# Reading a minibinder interface on a SnoaL-like protein

A glutamate flanked by leucines marks the binding site on our target, a SnoaL-like domain protein from Thermaceae. We approach it with a 74-residue minibinder. All structures here are modeled, and the effects on binding are estimates that no experiment has checked.

Target sequence: MTRARYEAYIRRFNAQDLSVFEEFLWPEVRVLNGTLELLGREAMQAHYARIWRTFRETLEIERWVGDGEGVAVQMRAHFEALRDDPASPFGPVAAGERFEFEGLVLYRVQDGRFTEIRVAYNRFTHTDREGRKRELGIPH

Starting binder: MRVRIRFYKNAFGYLVVELTIEDKLGRKRIIEFARKVDDDDDDDDELLDEFVVNVDSEEELERLVRALRAIFFR

This is the structural model for those sequences.
């Protein structure tokens, strides 16, 4: 996985393009994110269809290390609620609320596609509509 | 381990199998897999079935997940 190819993945992810997962994930990809484990590409698609209905999500790469077998990134993710959602993955939200993730993401790579994605949280922060910030629990 | 298994069709046309696992210390984790079964579904999530079972080890959990995937997604 080259840096240029990884950045293409991030650009399509940041455009909320669900079709990106067809190009970049093996069908049997395993995704571990806190206490959640998604088995298979279609589980990933189902999960992000839910997320992106409510949130605009933007990933920023702070550090990148990669080769043909793996990618490790230091990442920030920004979530902005586009609508109210009492059942969002982050708990009830109102439009305009924001969440921020800071952490590490490790990818296993085969033939230019991800076979495993592992997300580790350093920090998860909520910002309300008045701009008040609060650190949330980190899932272990 | 106590395992709750839910089968539901979500609002986006995916059949989802969700395992919520609670260990003896009360720690929870979730395993999900899914398959697209409809193209256009504007409805809310629809619960289709739910079971609770106990498994005694990670190895038994892995066998359960593998069996469920083989039955529902092959």

That glutamate is target Glu37. The binder's third strand runs alongside it, with Ile30 and Glu32 making backbone hydrogen bonds to target Thr35, Glu37 and Leu39. Nearby, the binder's Phe12, Tyr14 and Ala34 rest against a helical stretch of the target.

Each candidate is built from and compared with the baseline, the best design so far. Residues belong to the binder unless marked as the target's.

## The paired strand and its neighbors

Q: What happens when Ile30 changes to Thr and Glu32 to Gln?

A: Predicted binding is about the same, so the baseline stays. Both positions keep their packing and their backbone hydrogen bonds, which need no particular side-chain group.

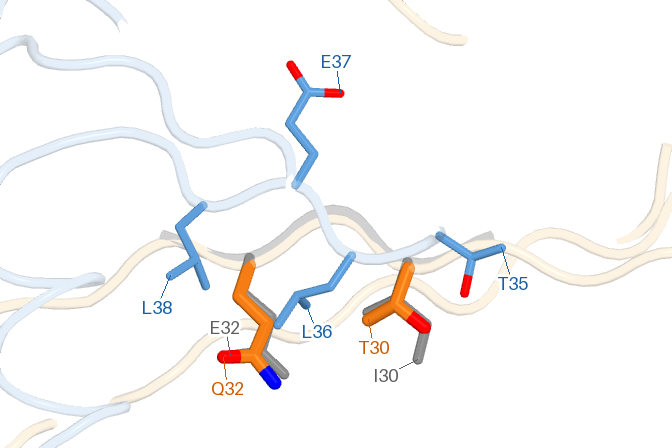
Ile30 to Thr and Glu32 to Gln beside target Thr35 through Leu38, with old side chains gray, new ones orange and target residues blue. Each close-up shows one of several predicted models, with close polar atoms joined by dashes; only those that persist from model to model count as bonds in the text.

Q: What about Ala34 to Leu with Lys36 to Glu?

A: This is a far poorer predicted binder. It adopts a different pose, losing position 34's contact with target Ala43 and position 36's backbone hydrogen bond to target Glu42. Leucine's bulk or repulsion between glutamates could be responsible.

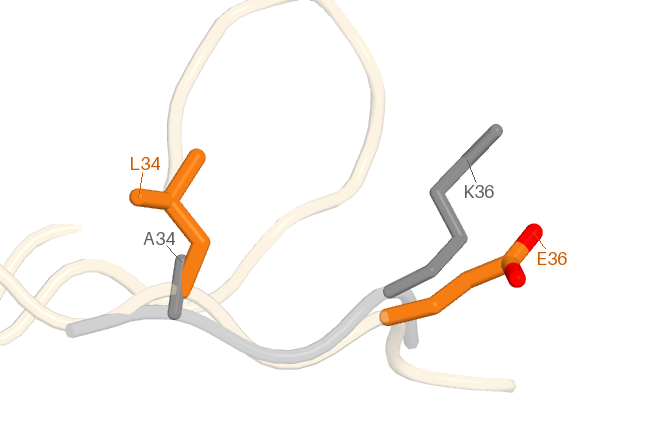
Ala34 to Leu and Lys36 to Glu, with the old binder laid onto the new pose.

Q: How does Phe12 to Tyr with Phe33 to Ile fare?

A: It makes a much poorer predicted binder. Tyr12 still lies against target Ala49, Arg50 and Arg53, and Ile33 against target Leu39, so the contacts leave the drop unexplained.

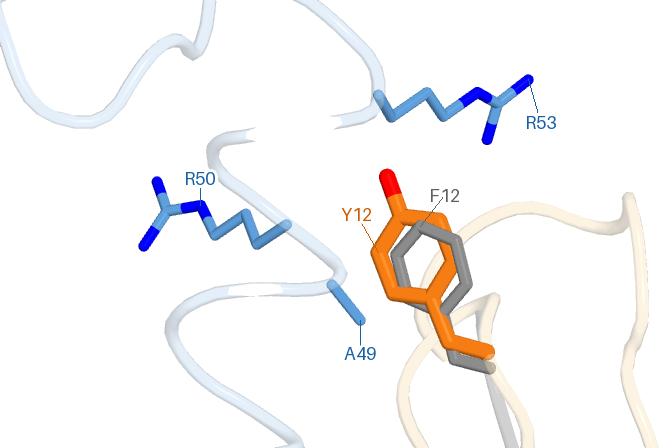
Phe12 to Tyr beside target Ala49, Arg50 and Arg53.

Q: What follows from Tyr8 to Gln and Arg29 to Leu?

A: A far poorer predicted binder results. Position 29 still meets target Thr35, but the pose shifts and Ile31 leaves target Glu37. Position 8 has no lasting target contact either way, so any effect there is probably indirect.

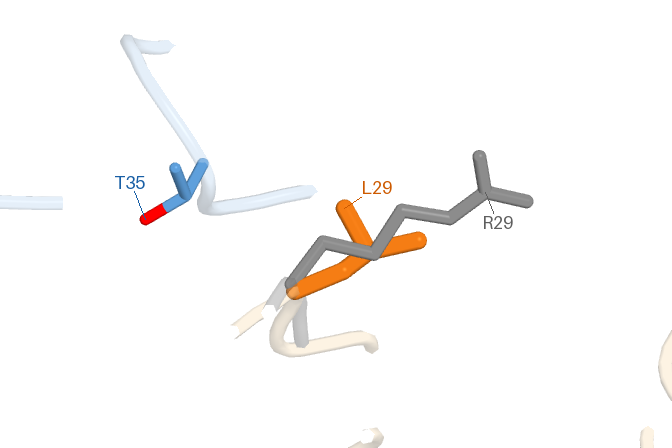
Arg29 to Leu beside target Thr35.

Q: And Lys28 to Val with Ile30 to Thr?

A: The candidate is a better predicted binder and becomes the baseline. Position 28 still only grazes target Thr35, and Thr30 keeps isoleucine's contacts. Valine's preference for strands may help, but the contacts do not explain the gain.

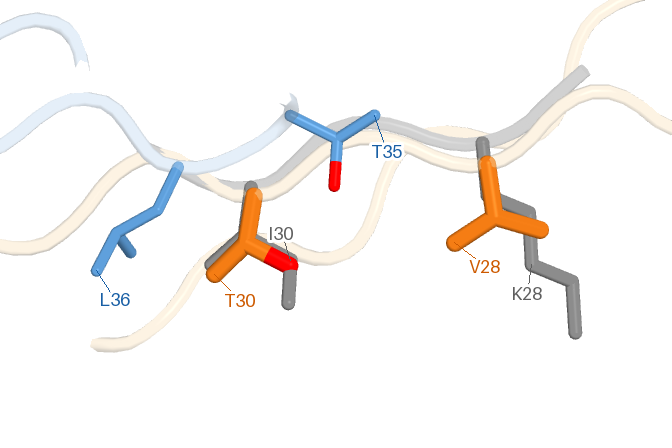
Lys28 to Val and Ile30 to Thr near target Thr35 and Leu36.

Q: What do Arg29 to Gln and Ala34 to Ile do?

A: They give a far poorer predicted binder. The old residues touch target Thr35 and Ala43, whereas this candidate cannot be placed reliably. Crowding at position 34 is one possible cause.

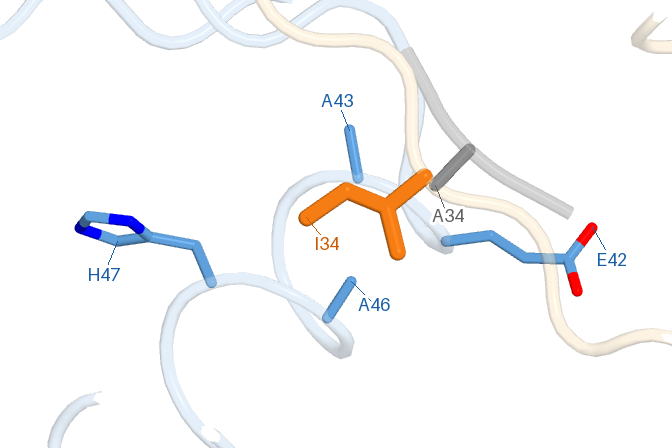
Ala34 to Ile, laid onto the earlier pose, near target Glu42, Ala43, Ala46 and His47.

## The binder's helix and the strand beside it

Q: What comes of Glu62 to Arg and Ile71 to Glu, both in the helix?

A: The result is a better predicted binder, and both changes carry forward. Glu62 has no stable target contact, but Arg62 forms a salt bridge with target Glu37, despite the nearby positive charge of target Arg30. Position 71 stays off the interface. The bridge is a plausible reason, though neither change is tried alone.

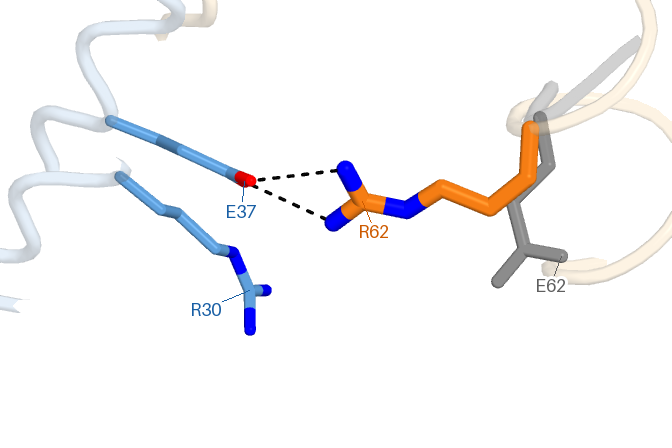
Glu62 to Arg with target Arg30 and Glu37.

Q: How about Thr30 to Val and Ile31 to Ser?

A: This pair is a poorer predicted binder. Val30 preserves the strand pairing. Ser31 gains a hydrogen bond to target Glu37 but gives up isoleucine's contact with target Leu39. Arg62 loses its bridge and Arg69 also leaves target Leu39, suggesting that Ile31 helps organize its neighbors.

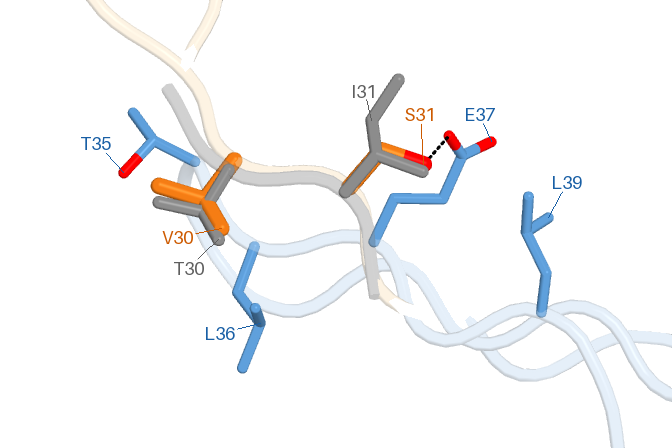
Thr30 to Val and Ile31 to Ser beside target Thr35, Leu36, Glu37 and Leu39.

Q: Where do Arg35 to Lys and Phe73 to Leu lead?

A: The prediction hardly moves, and neither is kept. Both preserve the side chain's general character at peripheral positions: 35 still just brushes target Glu42, and 73 has no persistent target contact.

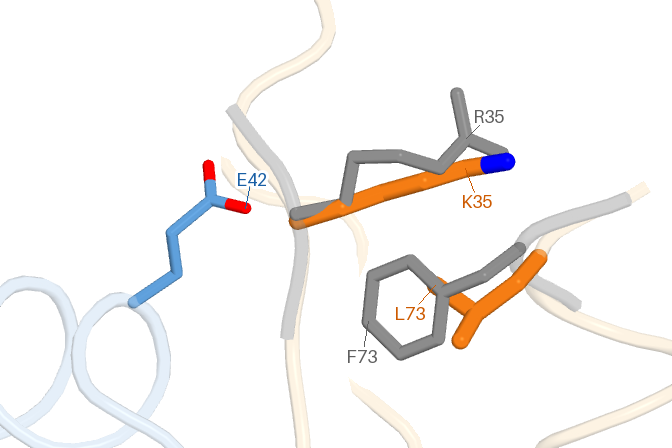
Arg35 to Lys and Phe73 to Leu, shown with target Glu42.

Q: What if Thr30 changes to Trp and Ile31 to Lys?

A: We get a much poorer predicted binder. Trp30 adds packing against target Thr35. Lys31 forms a salt bridge with target Glu37, but isoleucine's packing and Arg62's bridge disappear. Lysine may be displacing arginine while leaving target Leu39 less covered.

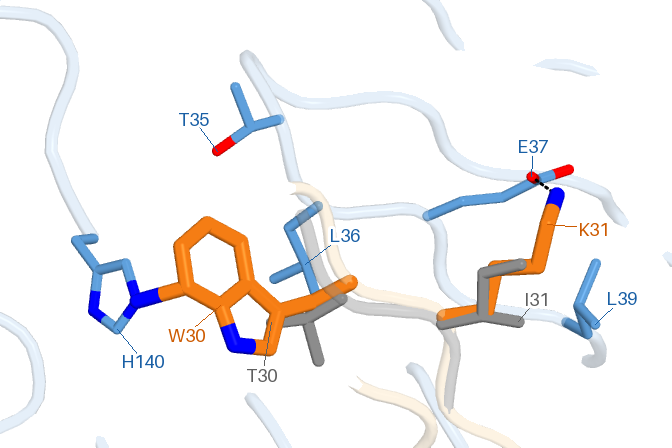
Thr30 to Trp and Ile31 to Lys near target Thr35, Leu36, Glu37 and Leu39.

## The loop region and the strand pairing

Q: What is the effect of Asn10 to Asp with Glu32 to Gln?

A: It is a comparable predicted binder, and the baseline stands. Position 10 stays at the fringe of target Ala46. Gln32 keeps the backbone bonds and the packing against target Leu36 and Leu38, so its predecessor's charge again looks dispensable.

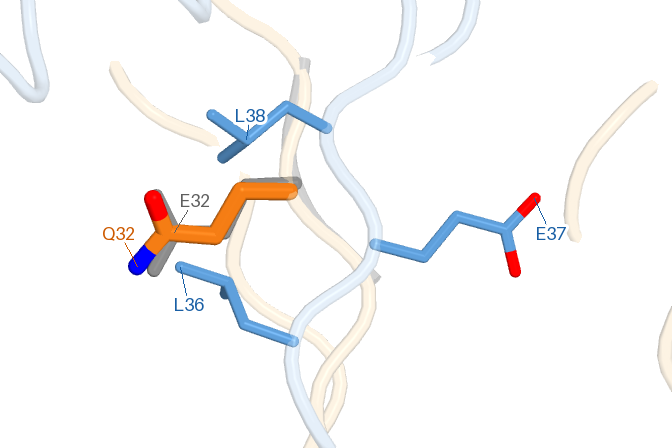
Glu32 to Gln beside target Leu36, Glu37 and Leu38.

Q: How do Ala11 to Glu and Thr30 to Phe compare?

A: They come out about level in predicted binding and are not retained. Glu11 makes a salt bridge to target Arg53 where alanine has no regular contact, and Phe30 adds packing against target Thr35. Extra contacts do not guarantee a gain.

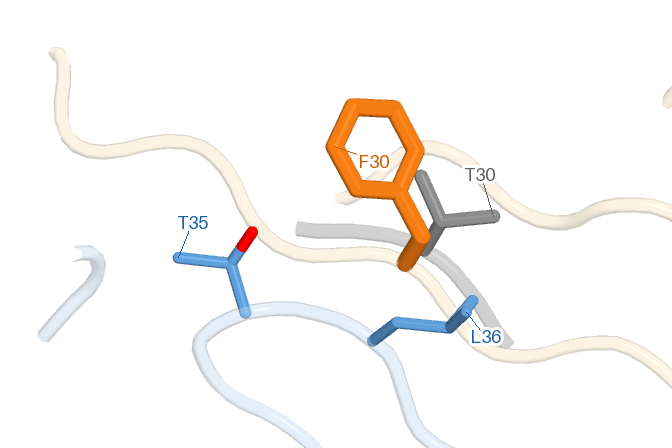
Thr30 to Phe beside target Thr35 and Leu36.

Q: And Asn10 to Ile with Thr30 to His?

A: Predicted binding is essentially unchanged, as is the baseline. His30 maintains the pairing, Ile10 settles against target Ala46 and Arg50, and Asp45 bridges to that arginine. Perhaps offsetting this, Phe12 loses target Arg50 and Ala34 loses target Ala43.

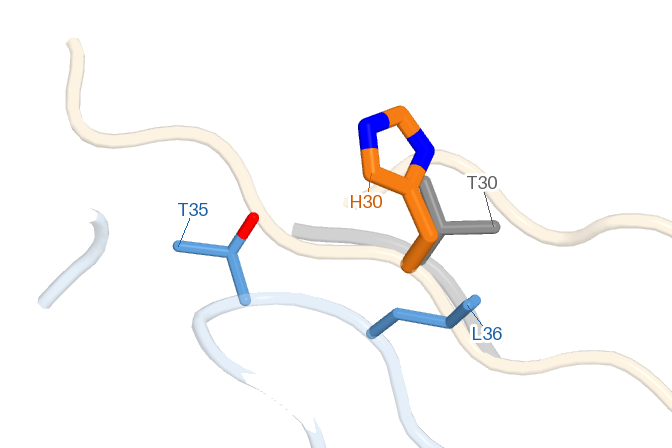
Thr30 to His beside target Thr35 and Leu36.

## Across the target's helix and strand

Q: What results from Arg29 to Lys and Ala34 to Tyr?

A: The candidate is a far poorer predicted binder. Lys29 keeps target Thr35, and Tyr34 reaches target Ala46 as well as Ala43. However, Phe12, Tyr14 and Lys36 lose contacts with target Ala49, Gln45 and Glu42, respectively, as though the large ring wedges the surfaces apart.

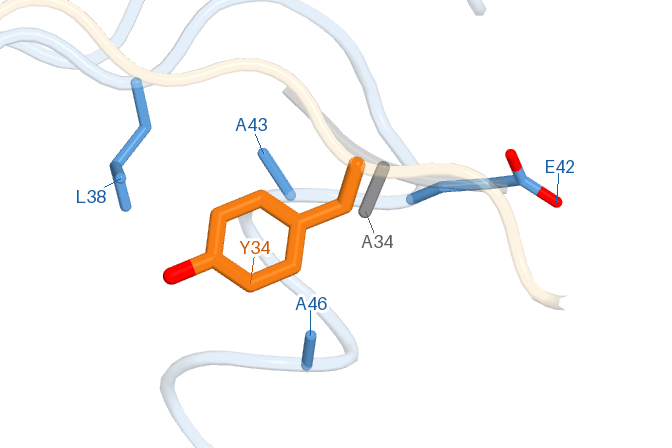
Ala34 to Tyr among target Leu38, Glu42, Ala43 and Ala46.

Q: What about Phe33 to Val with Ala34 to Trp?

A: Together they make a much poorer predicted binder. No dependable pose emerges, so the former contacts with target Leu39 and Ala43 cannot be followed. Every larger residue tried at 34 accompanies a steep drop, which suggests limited room, although each comes with a second change.

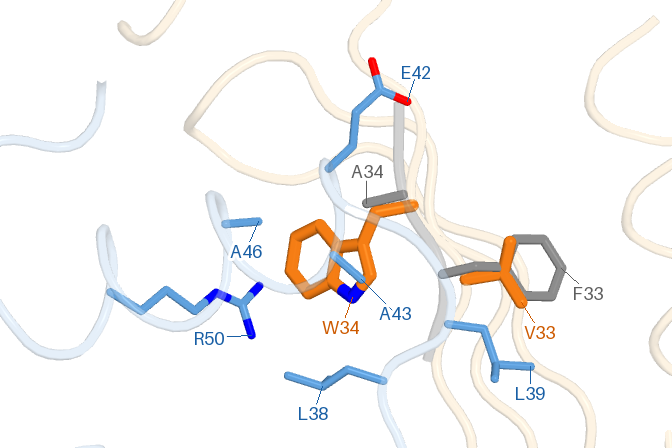
Phe33 to Val and Ala34 to Trp near target Leu38, Leu39, Ala43 and Ala46.

Q: How does Tyr14 to Leu with Val28 to Ile turn out?

A: It is a poorer predicted binder. Leu14 keeps target Gln45 and Ala46 and adds target Glu42, while position 28 remains marginal. Despite other gains, including a bridge from Lys36 to target Glu22, contacts are lost at Phe12, Arg29 and Ala34. The aromatic ring may seat the binder better.

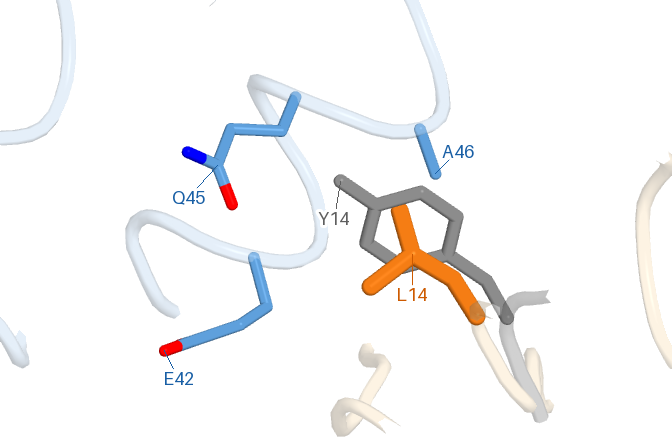
Tyr14 to Leu beside target Glu42, Gln45 and Ala46.

Q: What happens with Phe12 to Tyr and Glu32 to Pro?

A: A far poorer predicted binder emerges. Proline lacks an amide hydrogen, and position 32's backbone bond to target Glu37 disappears. Arg29 also leaves target Thr35. Tyr12 keeps its contacts, but it appears in an earlier large drop too, so proline may not be the only cause.

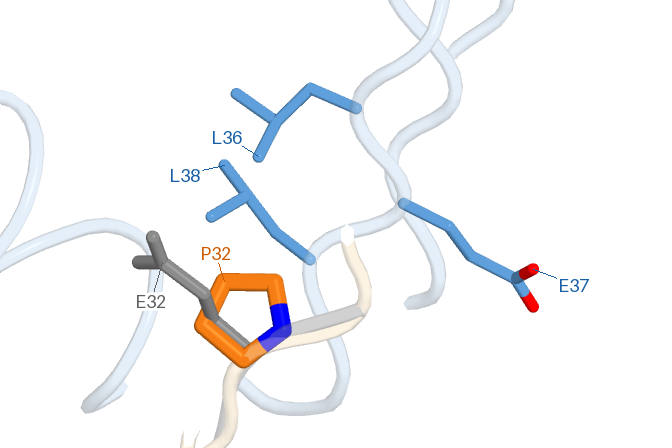
Glu32 to Pro beside target Leu36, Glu37 and Leu38.

Q: What do Tyr14 to Leu and Ile31 to Asn give?

A: They give a much poorer predicted binder, with no trustworthy placement on the target. Tyr14 normally meets target Gln45 and Ala46, and Ile31 meets target Glu37 and Leu39, so both parts of the site may be disturbed at once.

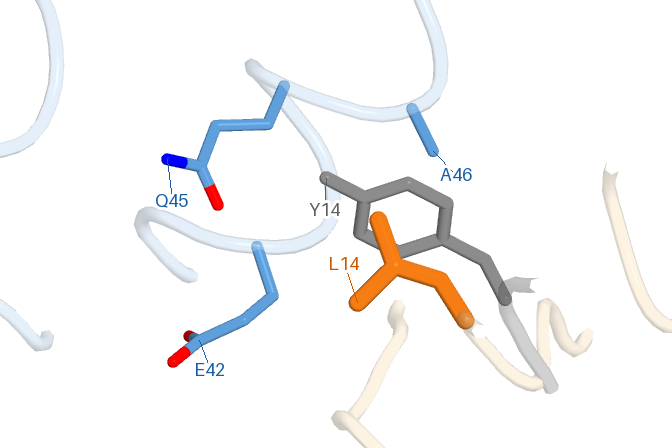
Tyr14 to Leu with target Glu42, Gln45 and Ala46.

## The whole interface

The best design carries Lys28 to Val, Ile30 to Thr, Glu62 to Arg and Ile71 to Glu. It is a far better predicted binder than the start, with a confidently modeled interface.

Final binder: MRVRIRFYKNAFGYLVVELTIEDKLGRVRTIEFARKVDDDDDDDDELLDEFVVNVDSEEELRRLVRALRAEFFR

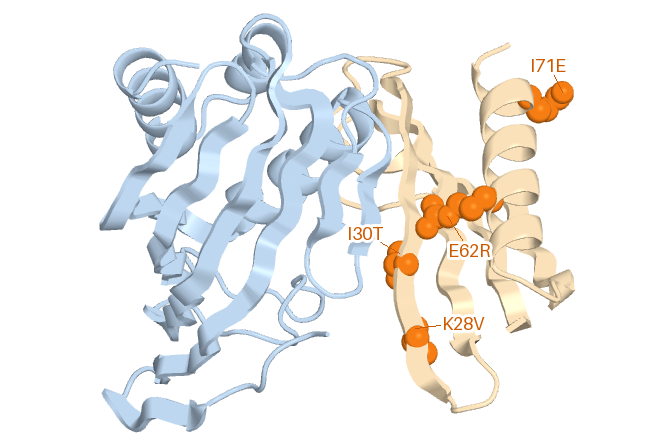
The final complex, with the target pale blue, the binder pale orange and side chains that differ from the start as orange spheres.

The predictions favor a strand that pairs with target Thr35, Glu37 and Leu39 through the backbone of positions 30 and 32. Position 30 accepts varied side chains, and 32 accepts Glu or Gln. Hydrophobic Ile31 and Phe33 cover target Leu39, while positively charged Arg62 and Arg69 reach target Glu37 and Glu28. Against the target's helix, the favored arrangement is aromatic Phe12 and Tyr14 with a small Ala34.

Because the changes come in pairs, single-position lessons remain inferences. With that caution, the predictions favor avoiding bulk at 34, polar or charged residues at 31, proline at 32, tyrosine at 12 and leucine at 14.